Substitutions in a nanobody modeled against Desulfoluna RimI

One helical alanine marked the binding site on the ribosomal protein S18 acetylase RimI from Desulfoluna, lying beneath side chains from all three complementarity-determining regions (CDRs) of the starting nanobody. Every structure and binding outcome described here was computed, not measured.

Target sequence: MTTHRPIAETDWPRILDIQRECYAQHFRESLEALKSRWAFSPDTCLVAEGPSGIIGYALSHPWRQGHAPALGIPLDEGISPDLLYIHDVAVSKGARGSGAASLLVRALTACAVANGLNRMALTSVQKSAPFWTRHGFTPAAVDDALESYGDDAVYMVSPLPV

Starting nanobody: QVQLVESGGGLVQPGGSLRLSCAASGFTFDIYYMGWYRQAPGKQRELVARFSRYGITRYADSVKGRFTISGDNAKNTVYLQMNSLKPEDTAVYYCNAIEASEGDPLVVYQYWGQGTQVTVSS

Folding the sequences together gives this model.
């Protein structure tokens, strides 16, 4: 059975292993960069656990529509956010098909609604857009250039029920 | 049928205390969040305090240090201890719960109680 919970300090070695499994080298971020997102929004950052331990993770934070934040940039706490930005959802290759990614997305959806946010957004990479389309995301306009995300990056948004 | 059962509202003098309770029943799936919102006449409904299934709490700035939310996830119950009450705290307080669907991960259900009046008056 797969469950989920907030990230704990001791999870980070496994989270980095999963990042390495899921992302090409130029998308991989340092421990410090990933933890900076967790530090700014700890209640929106989760792990998925299976019988053998952690099999996936999610990093997200409140943000503004039309903006795709660069890696490591601090959140602007003075802005009234209107969405939950999903920085990362990753599942270990050995746990693909377990439902862990959908479980993490469900938990992020509940968190966004609890925070009064009416949308989620992300930037899809590595041909992940079909996965996000199945979860109700569609391409949307973005004000920032997506150059750091590569040529196949797609900014995507999903409205949430109010 | 989902039910949110609120109790603990009333009339109190400034500086006084009240304890609100809200118990949820009839849910089909897991409750991810429970909490309290309030609405004063002519104002928008605002978050007061929220308790997550993970035990994480969040408070409006106007109540930090005076109000304490706590909960029992196994009983789907949340409590709001309201101390050092001010006339500005006068409002209808609504219990809120967020239930996540097992199906489509973008579908969640948000439920509201009928509200309980809190009046802080000299």

That alanine was target Ala114, with numbering sequential along each chain. The binder's CDR1 and CDR3 lay along its helix, while CDR2 also reached target His4, Arg5 and Pro6. Each candidate was made from the incumbent, the best design up to that point, and compared with it.

Y33F+S52N+P105V changed binder Tyr33, which rested on target Ala110, Cys111 and Ala114; Ser52, which had no stable contact; and Pro105, which touched target Val105, Arg106, Thr109 and His135. When this candidate was modeled, the complex was greatly destabilized. No reliable pose emerged, and no single substitution could be blamed.

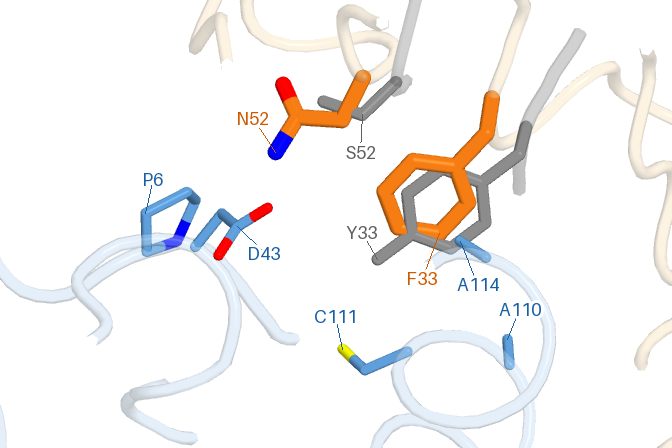
Y33F+S52N near target Asp43, Ala110, Cys111 and Ala114, with old side chains gray, new ones orange and target residues blue. Only one of the repeated predictions is pictured each time, with dashes for its possible hydrogen bonds; the description keeps to bonds found in a majority of the models.

V108L enlarged binder Val108, which lay against target Thr109, Ala110 and Val113. It appeared to impair predicted binding severely. The candidate could not be placed with confidence; leucine may have been too long for this spot on the helix.

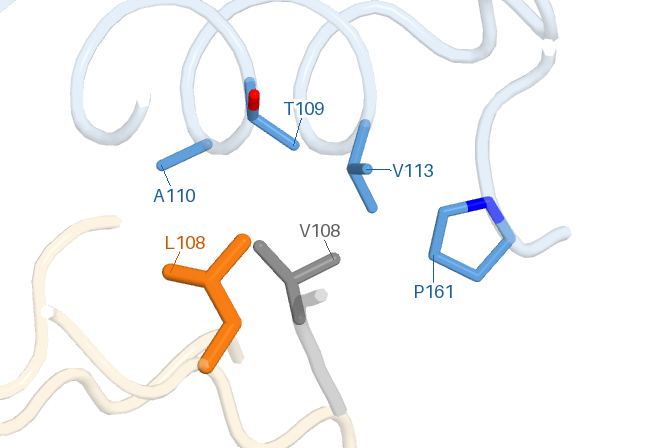
V108L beside target Thr109, Ala110 and Val113.

P105L replaced binder Pro105, which contacted target Val105, Arg106 and His135 and made a backbone hydrogen bond to Thr109. With this substitution, the modeled interaction was badly undermined. No dependable arrangement was found. Proline restricts the backbone and may have held CDR3 in shape, which would also fit the earlier candidate containing valine here.

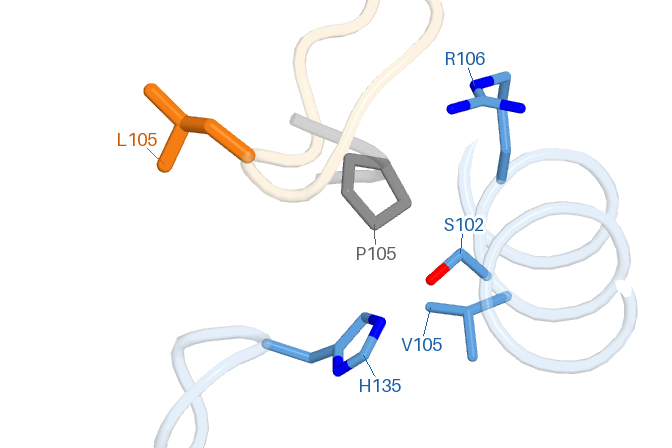
P105L, laid onto the earlier pose, near target Val105, Arg106 and His135.

S52N+A100M+E102A altered the noncontacting binder Ser52 along with Ala100, which touched target Arg106, and Glu102, whose backbone hydrogen-bonded to that arginine. Predicted affinity afterward stood far below that of the incumbent. The binder's position became uncertain, leaving the three effects inseparable.

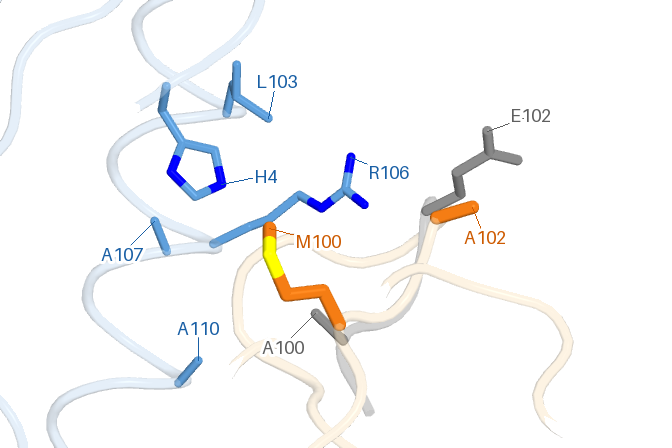
A100M+E102A near target His4, Arg106, Ala107 and Ala110.

Y54W exchanged binder Tyr54, which hydrogen-bonded to target His4 and lay across His4, Arg5, Pro6 and Leu46. When it was modeled, the complex was stabilized, and this candidate became the incumbent. Trp54 covered the same residues and bonded to the backbone of target His4, while binder Tyr32 gained a hydrogen bond to that histidine. The broader indole ring probably covered this strand more fully.

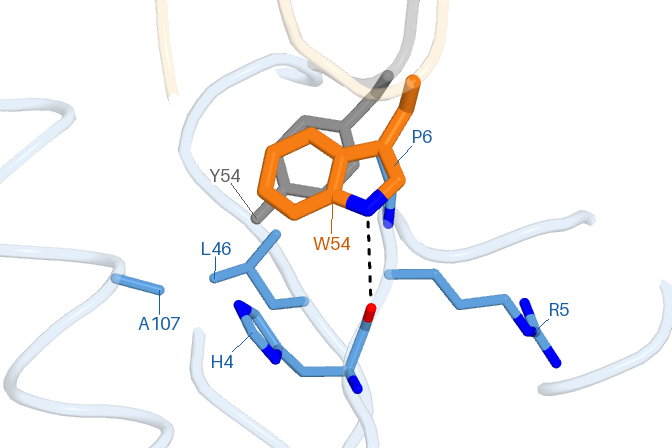
Y54W against target His4, Arg5, Pro6 and Leu46.

Y32R put a positive charge in place of binder Tyr32, which bonded to target His4 and touched Ala107 and Ala110. It appeared to weaken predicted binding sharply. No trustworthy pose remained. Arginine may have fitted the small nonpolar residues less well than a ring, or been repelled by nearby target Arg106.

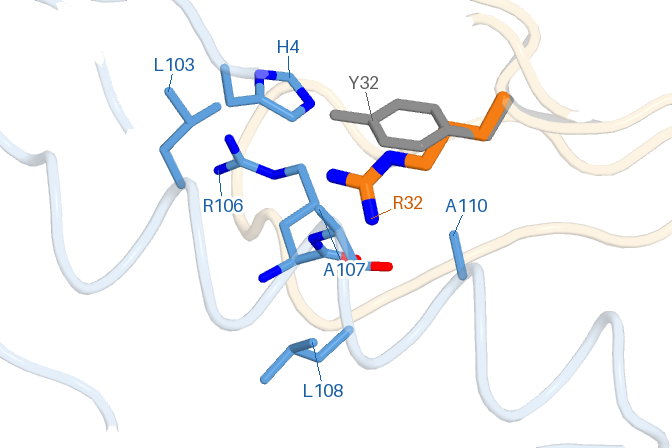
Y32R, laid onto the earlier pose, near target His4, Arg106, Ala107 and Ala110.

R50L removed binder Arg50, which lay on target Ala114 and hydrogen-bonded to its backbone and to Asn115. The modeled interaction was essentially undisturbed, and the incumbent was retained. Leu50 kept only the packing on target Ala114, but binder Tyr37 gained a bond to the target Gly116 backbone and binder Arg58 one to target Ser41. These may have offset the lost contacts.

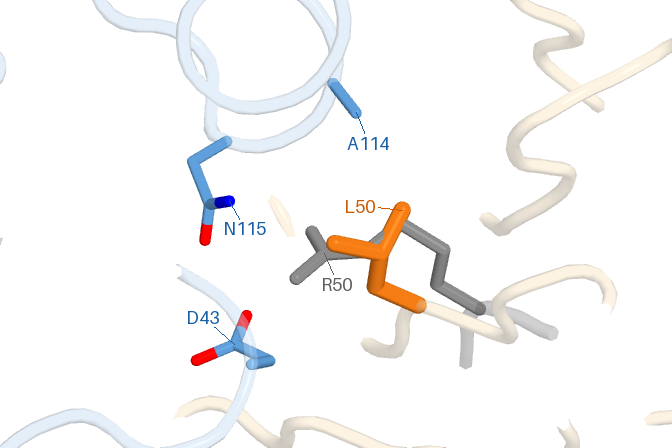
R50L near target Asp43, Ala114 and Asn115.

S101D changed binder Ser101, whose backbone hydrogen-bonded to target Arg106. Computed affinity after this substitution fell far below that of the incumbent. The model gave no credible placement. Because the original bond did not use the side chain, the contacts offered no explanation.

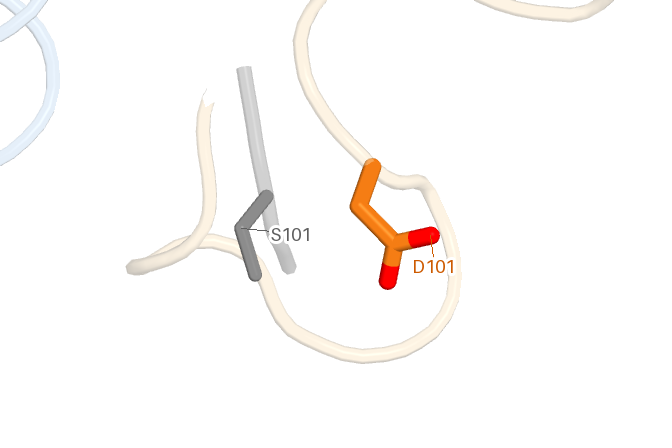
S101D, with no target residue near enough to draw.

R50L+I56F+A100L replaced binder Arg50, bonded to target Ala114 and Asn115; Ile56, on target Pro6; and Ala100, on target Arg106. When the three were modeled together, the complex was stabilized, and all were carried forward. Leu50 met target Ala114 and Asn115, Phe56 extended from target Pro6 to Pro42 and Asp43, and Leu100 stayed on target Arg106. Binder Tyr33 and Tyr37 gained hydrogen bonds to target Asp43 and the Gly116 backbone, respectively, although Trp54 lost its own. Since R50L alone had been neutral, the benefit probably involved added nonpolar surface at binder position 56, 100 or both.

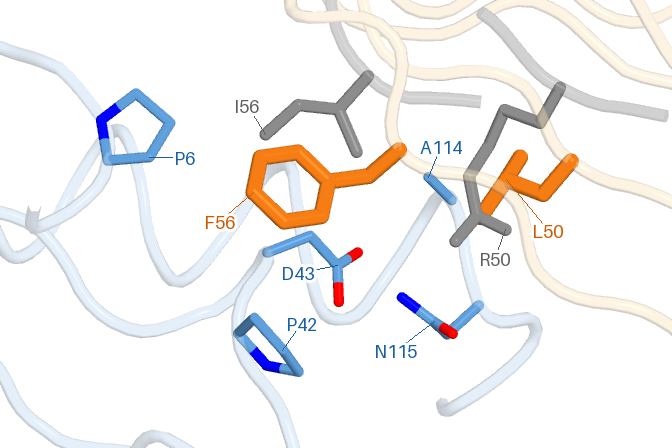
R50L+I56F near target Pro6, Pro42, Asp43, Ala114 and Asn115.

D104E lengthened binder Asp104, which only grazed target Arg106. It appeared to improve predicted binding greatly, and the candidate became the incumbent. Glu104 itself made no persistent contact. Elsewhere, binder Tyr33 and Leu100 settled on target Ala110 and binder Leu106 on target Arg106, while binder Tyr32 and Tyr33 lost hydrogen bonds. Direct contacts did not explain the gain, which may have come from a reseating of CDR3.

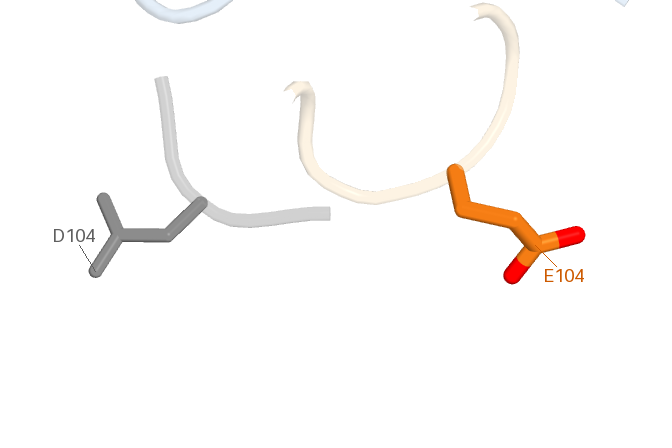
D104E, with the old binder laid onto the new pose and no target residue near enough to draw.

L100W placed a bulky ring at binder Leu100, which now rested on target Ala110. As a result, the modeled interaction was strongly undermined. Trp100 contacted target His4 and Ala107 instead, suggesting that it was too large for the place leucine had occupied.

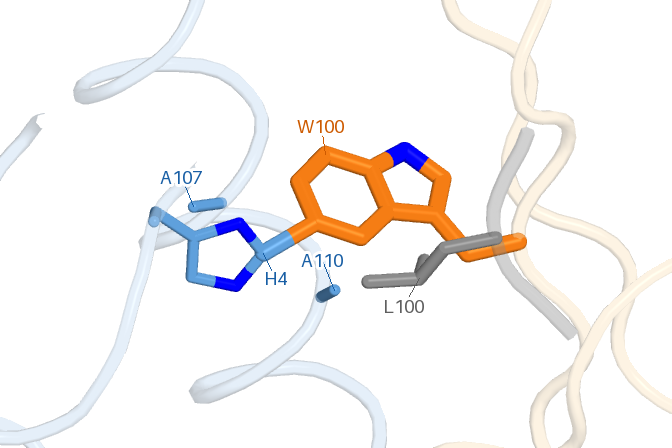
L100W near target His4, Ala107 and Ala110.

I98K+L100G+G103R changed binder Ile98, on target Ala114; Leu100, on target Ala110; and Gly103, which had no lasting contact. Predicted affinity afterward stood far below that of the incumbent. Lys98 touched target Val113 and Ala114, Arg103 reached target Met1, and Gly100 made no stable contact. Binder Tyr37 lost its bonds to the backbone of target Val113 and Ala114. A charge on the nonpolar helix face and the missing leucine were both plausible causes, but neither was isolated.

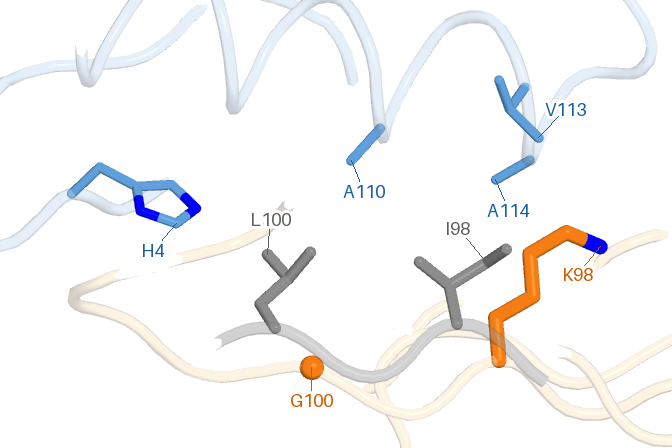
I98K+L100G near target His4, Ala110, Val113 and Ala114.

I98T put a smaller, polar residue in place of binder Ile98, on target Ala114. When it was modeled, the complex was destabilized. Thr98 touched target Ala110 and Ala114, but binder Tyr33 and Leu100 left target Ala110, and binder Tyr37 lost its bond to the target Val113 backbone. Hydrogen bonds regained by binder Tyr32 and Tyr33 evidently did not compensate. Together with the lysine candidate, this suggested a preference for nonpolar bulk.

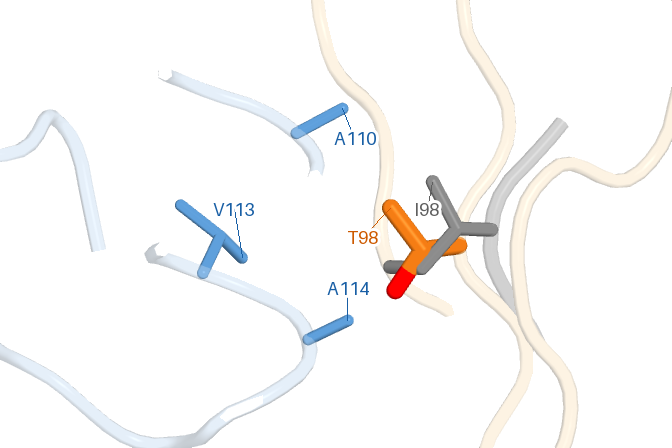
I98T beside target Ala110, Val113 and Ala114.

F56M exchanged binder Phe56, which spanned target Pro6, Pro42 and Asp43. It appeared to have little effect on predicted binding and was not adopted. Met56 reached the same three residues, implying that a long nonpolar side chain sufficed without a ring.

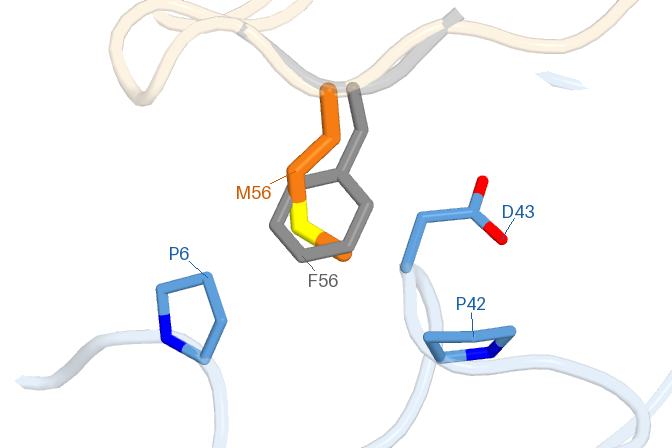
F56M against target Pro6, Pro42 and Asp43.

R58I removed binder Arg58, which formed a salt bridge with target Asp43 and hydrogen bonds with Ser41 and Asn115. Through this substitution, the modeled interaction was severely undermined. Ile58 touched target Ala114 and Asn115 in a shifted pose, in which binder Tyr32 left target His4 and binder Tyr37 lost two bonds to the target backbone. The arginine had probably fixed the binder's orientation through polar contacts that isoleucine could not make.

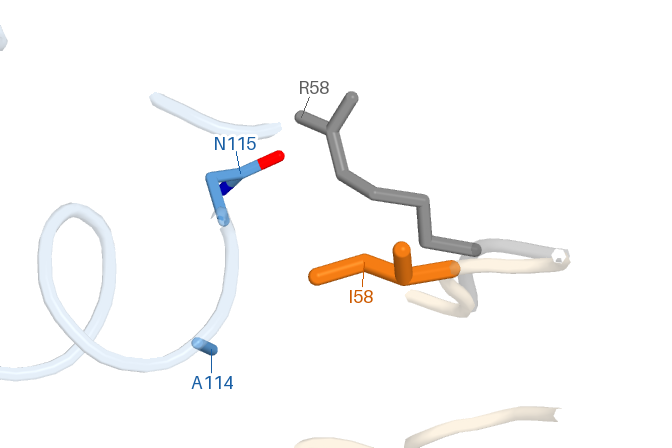
R58I near target Ala114 and Asn115, with the old binder laid onto the new pose.

Y32F+Y33R+E102Y altered binder Tyr32, on target His4; Tyr33, on target Ala110, Cys111 and Ala114; and Glu102, which brushed the target's first four residues. Computed affinity afterward lay far below that of the incumbent. The binder adopted another pose, with Phe32 on target Asp43, Cys111, Ala114 and Asn115, Arg33 bonded to the target Ala114 backbone, and Tyr102 on target His4, Pro6 and Leu46. Losing the ring at binder position 33 may have contributed, but its effect was not separable.

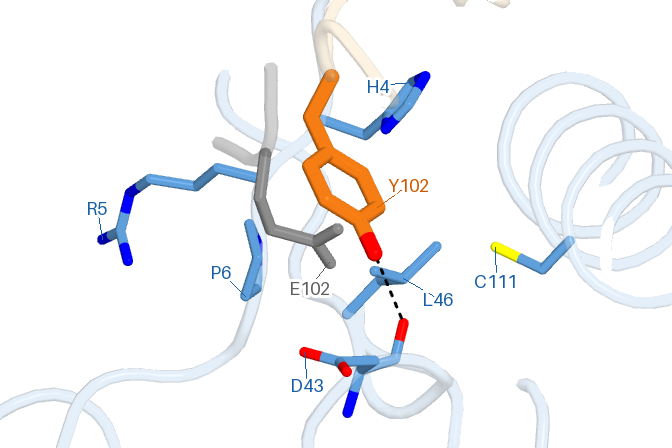
E102Y near target His4, Pro6, Asp43 and Leu46, with the old binder laid onto the new pose.

Y33G+F56Y+R58I stripped the ring from binder Tyr33, on target Ala110, Cys111 and Ala114; added a hydroxyl to binder Phe56, on target Pro6, Pro42 and Asp43; and removed the bonds of binder Arg58 to target Ser41, Asp43 and Asn115. When this set was modeled, the complex was heavily destabilized. No convincing pose was obtained. R58I had been very damaging alone and could have accounted for the result, so the other two substitutions could not be judged.

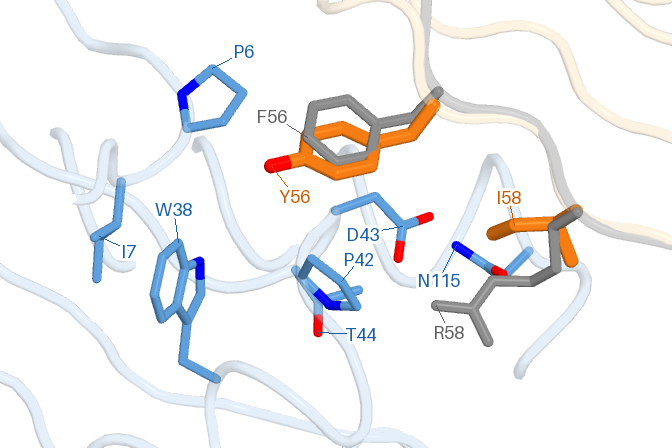
R58I+F56Y, laid onto the earlier pose, near target Pro6, Pro42, Asp43 and Asn115.

Y33F deleted only the hydroxyl of binder Tyr33, which lay on target Ala110, Cys111 and Ala114. It appeared to leave predicted binding about the same, and the incumbent was kept. Phe33 preserved all three contacts, suggesting that the ring did the work. The loss with Y33F+S52N+P105V therefore more likely arose from the other two substitutions, although that candidate had a different parent.

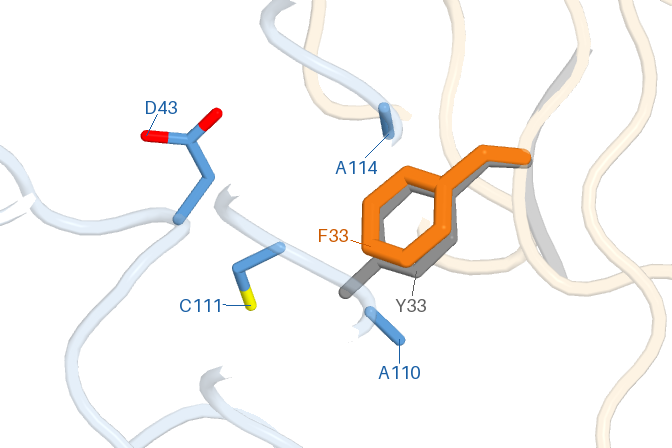
Y33F near target Asp43, Ala110, Cys111 and Ala114.

The best design carried R50L+Y54W+I56F+A100L+D104E. It was predicted to bind far better than the starting nanobody, through a confidently modeled interface.

Final nanobody: QVQLVESGGGLVQPGGSLRLSCAASGFTFDIYYMGWYRQAPGKQRELVALFSRWGFTRYADSVKGRFTISGDNAKNTVYLQMNSLKPEDTAVYYCNAIELSEGEPLVVYQYWGQGTQVTVSS

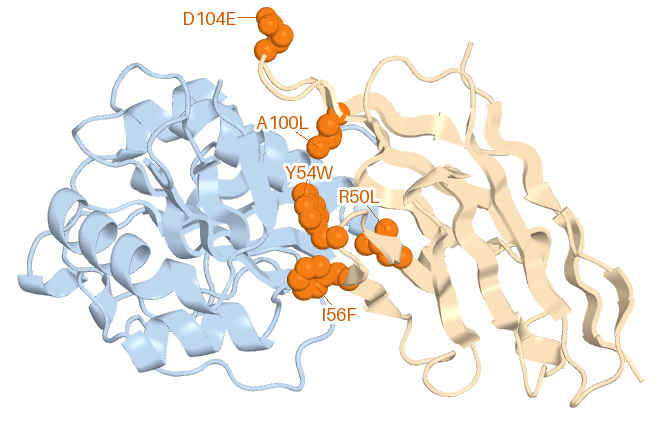
The whole final complex, with the target pale blue, the binder pale orange and side chains that differ from the start as orange spheres.

Overall, the predictions favored closely fitted nonpolar side chains over target Ala110, Cys111 and Ala114: a tyrosine or phenylalanine ring at binder position 33, isoleucine at 98, leucine at 100 and valine at 108. Binder position 50 accepted leucine or arginine. Over target His4, Arg5 and Pro6 they favored tryptophan at binder position 54, with Tyr32 alongside, and over target Pro6, Pro42 and Asp43 either phenylalanine or methionine at 56. The polar edge was best served by binder Arg58, engaging target Ser41, Asp43 and Asn115, while framework Tyr37, never varied, bonded to the backbone of target Val113, Ala114 and Gly116.

Within CDR3, the predictions favored glutamate at 104 and the retention of Ser101 and Pro105, although none was among the final design's steady contacts. They disfavored extra bulk on the helix (tryptophan at binder position 100, leucine at 108), a small polar residue at 98, arginine at 32, aspartate at 101 and loss of the arginine at 58.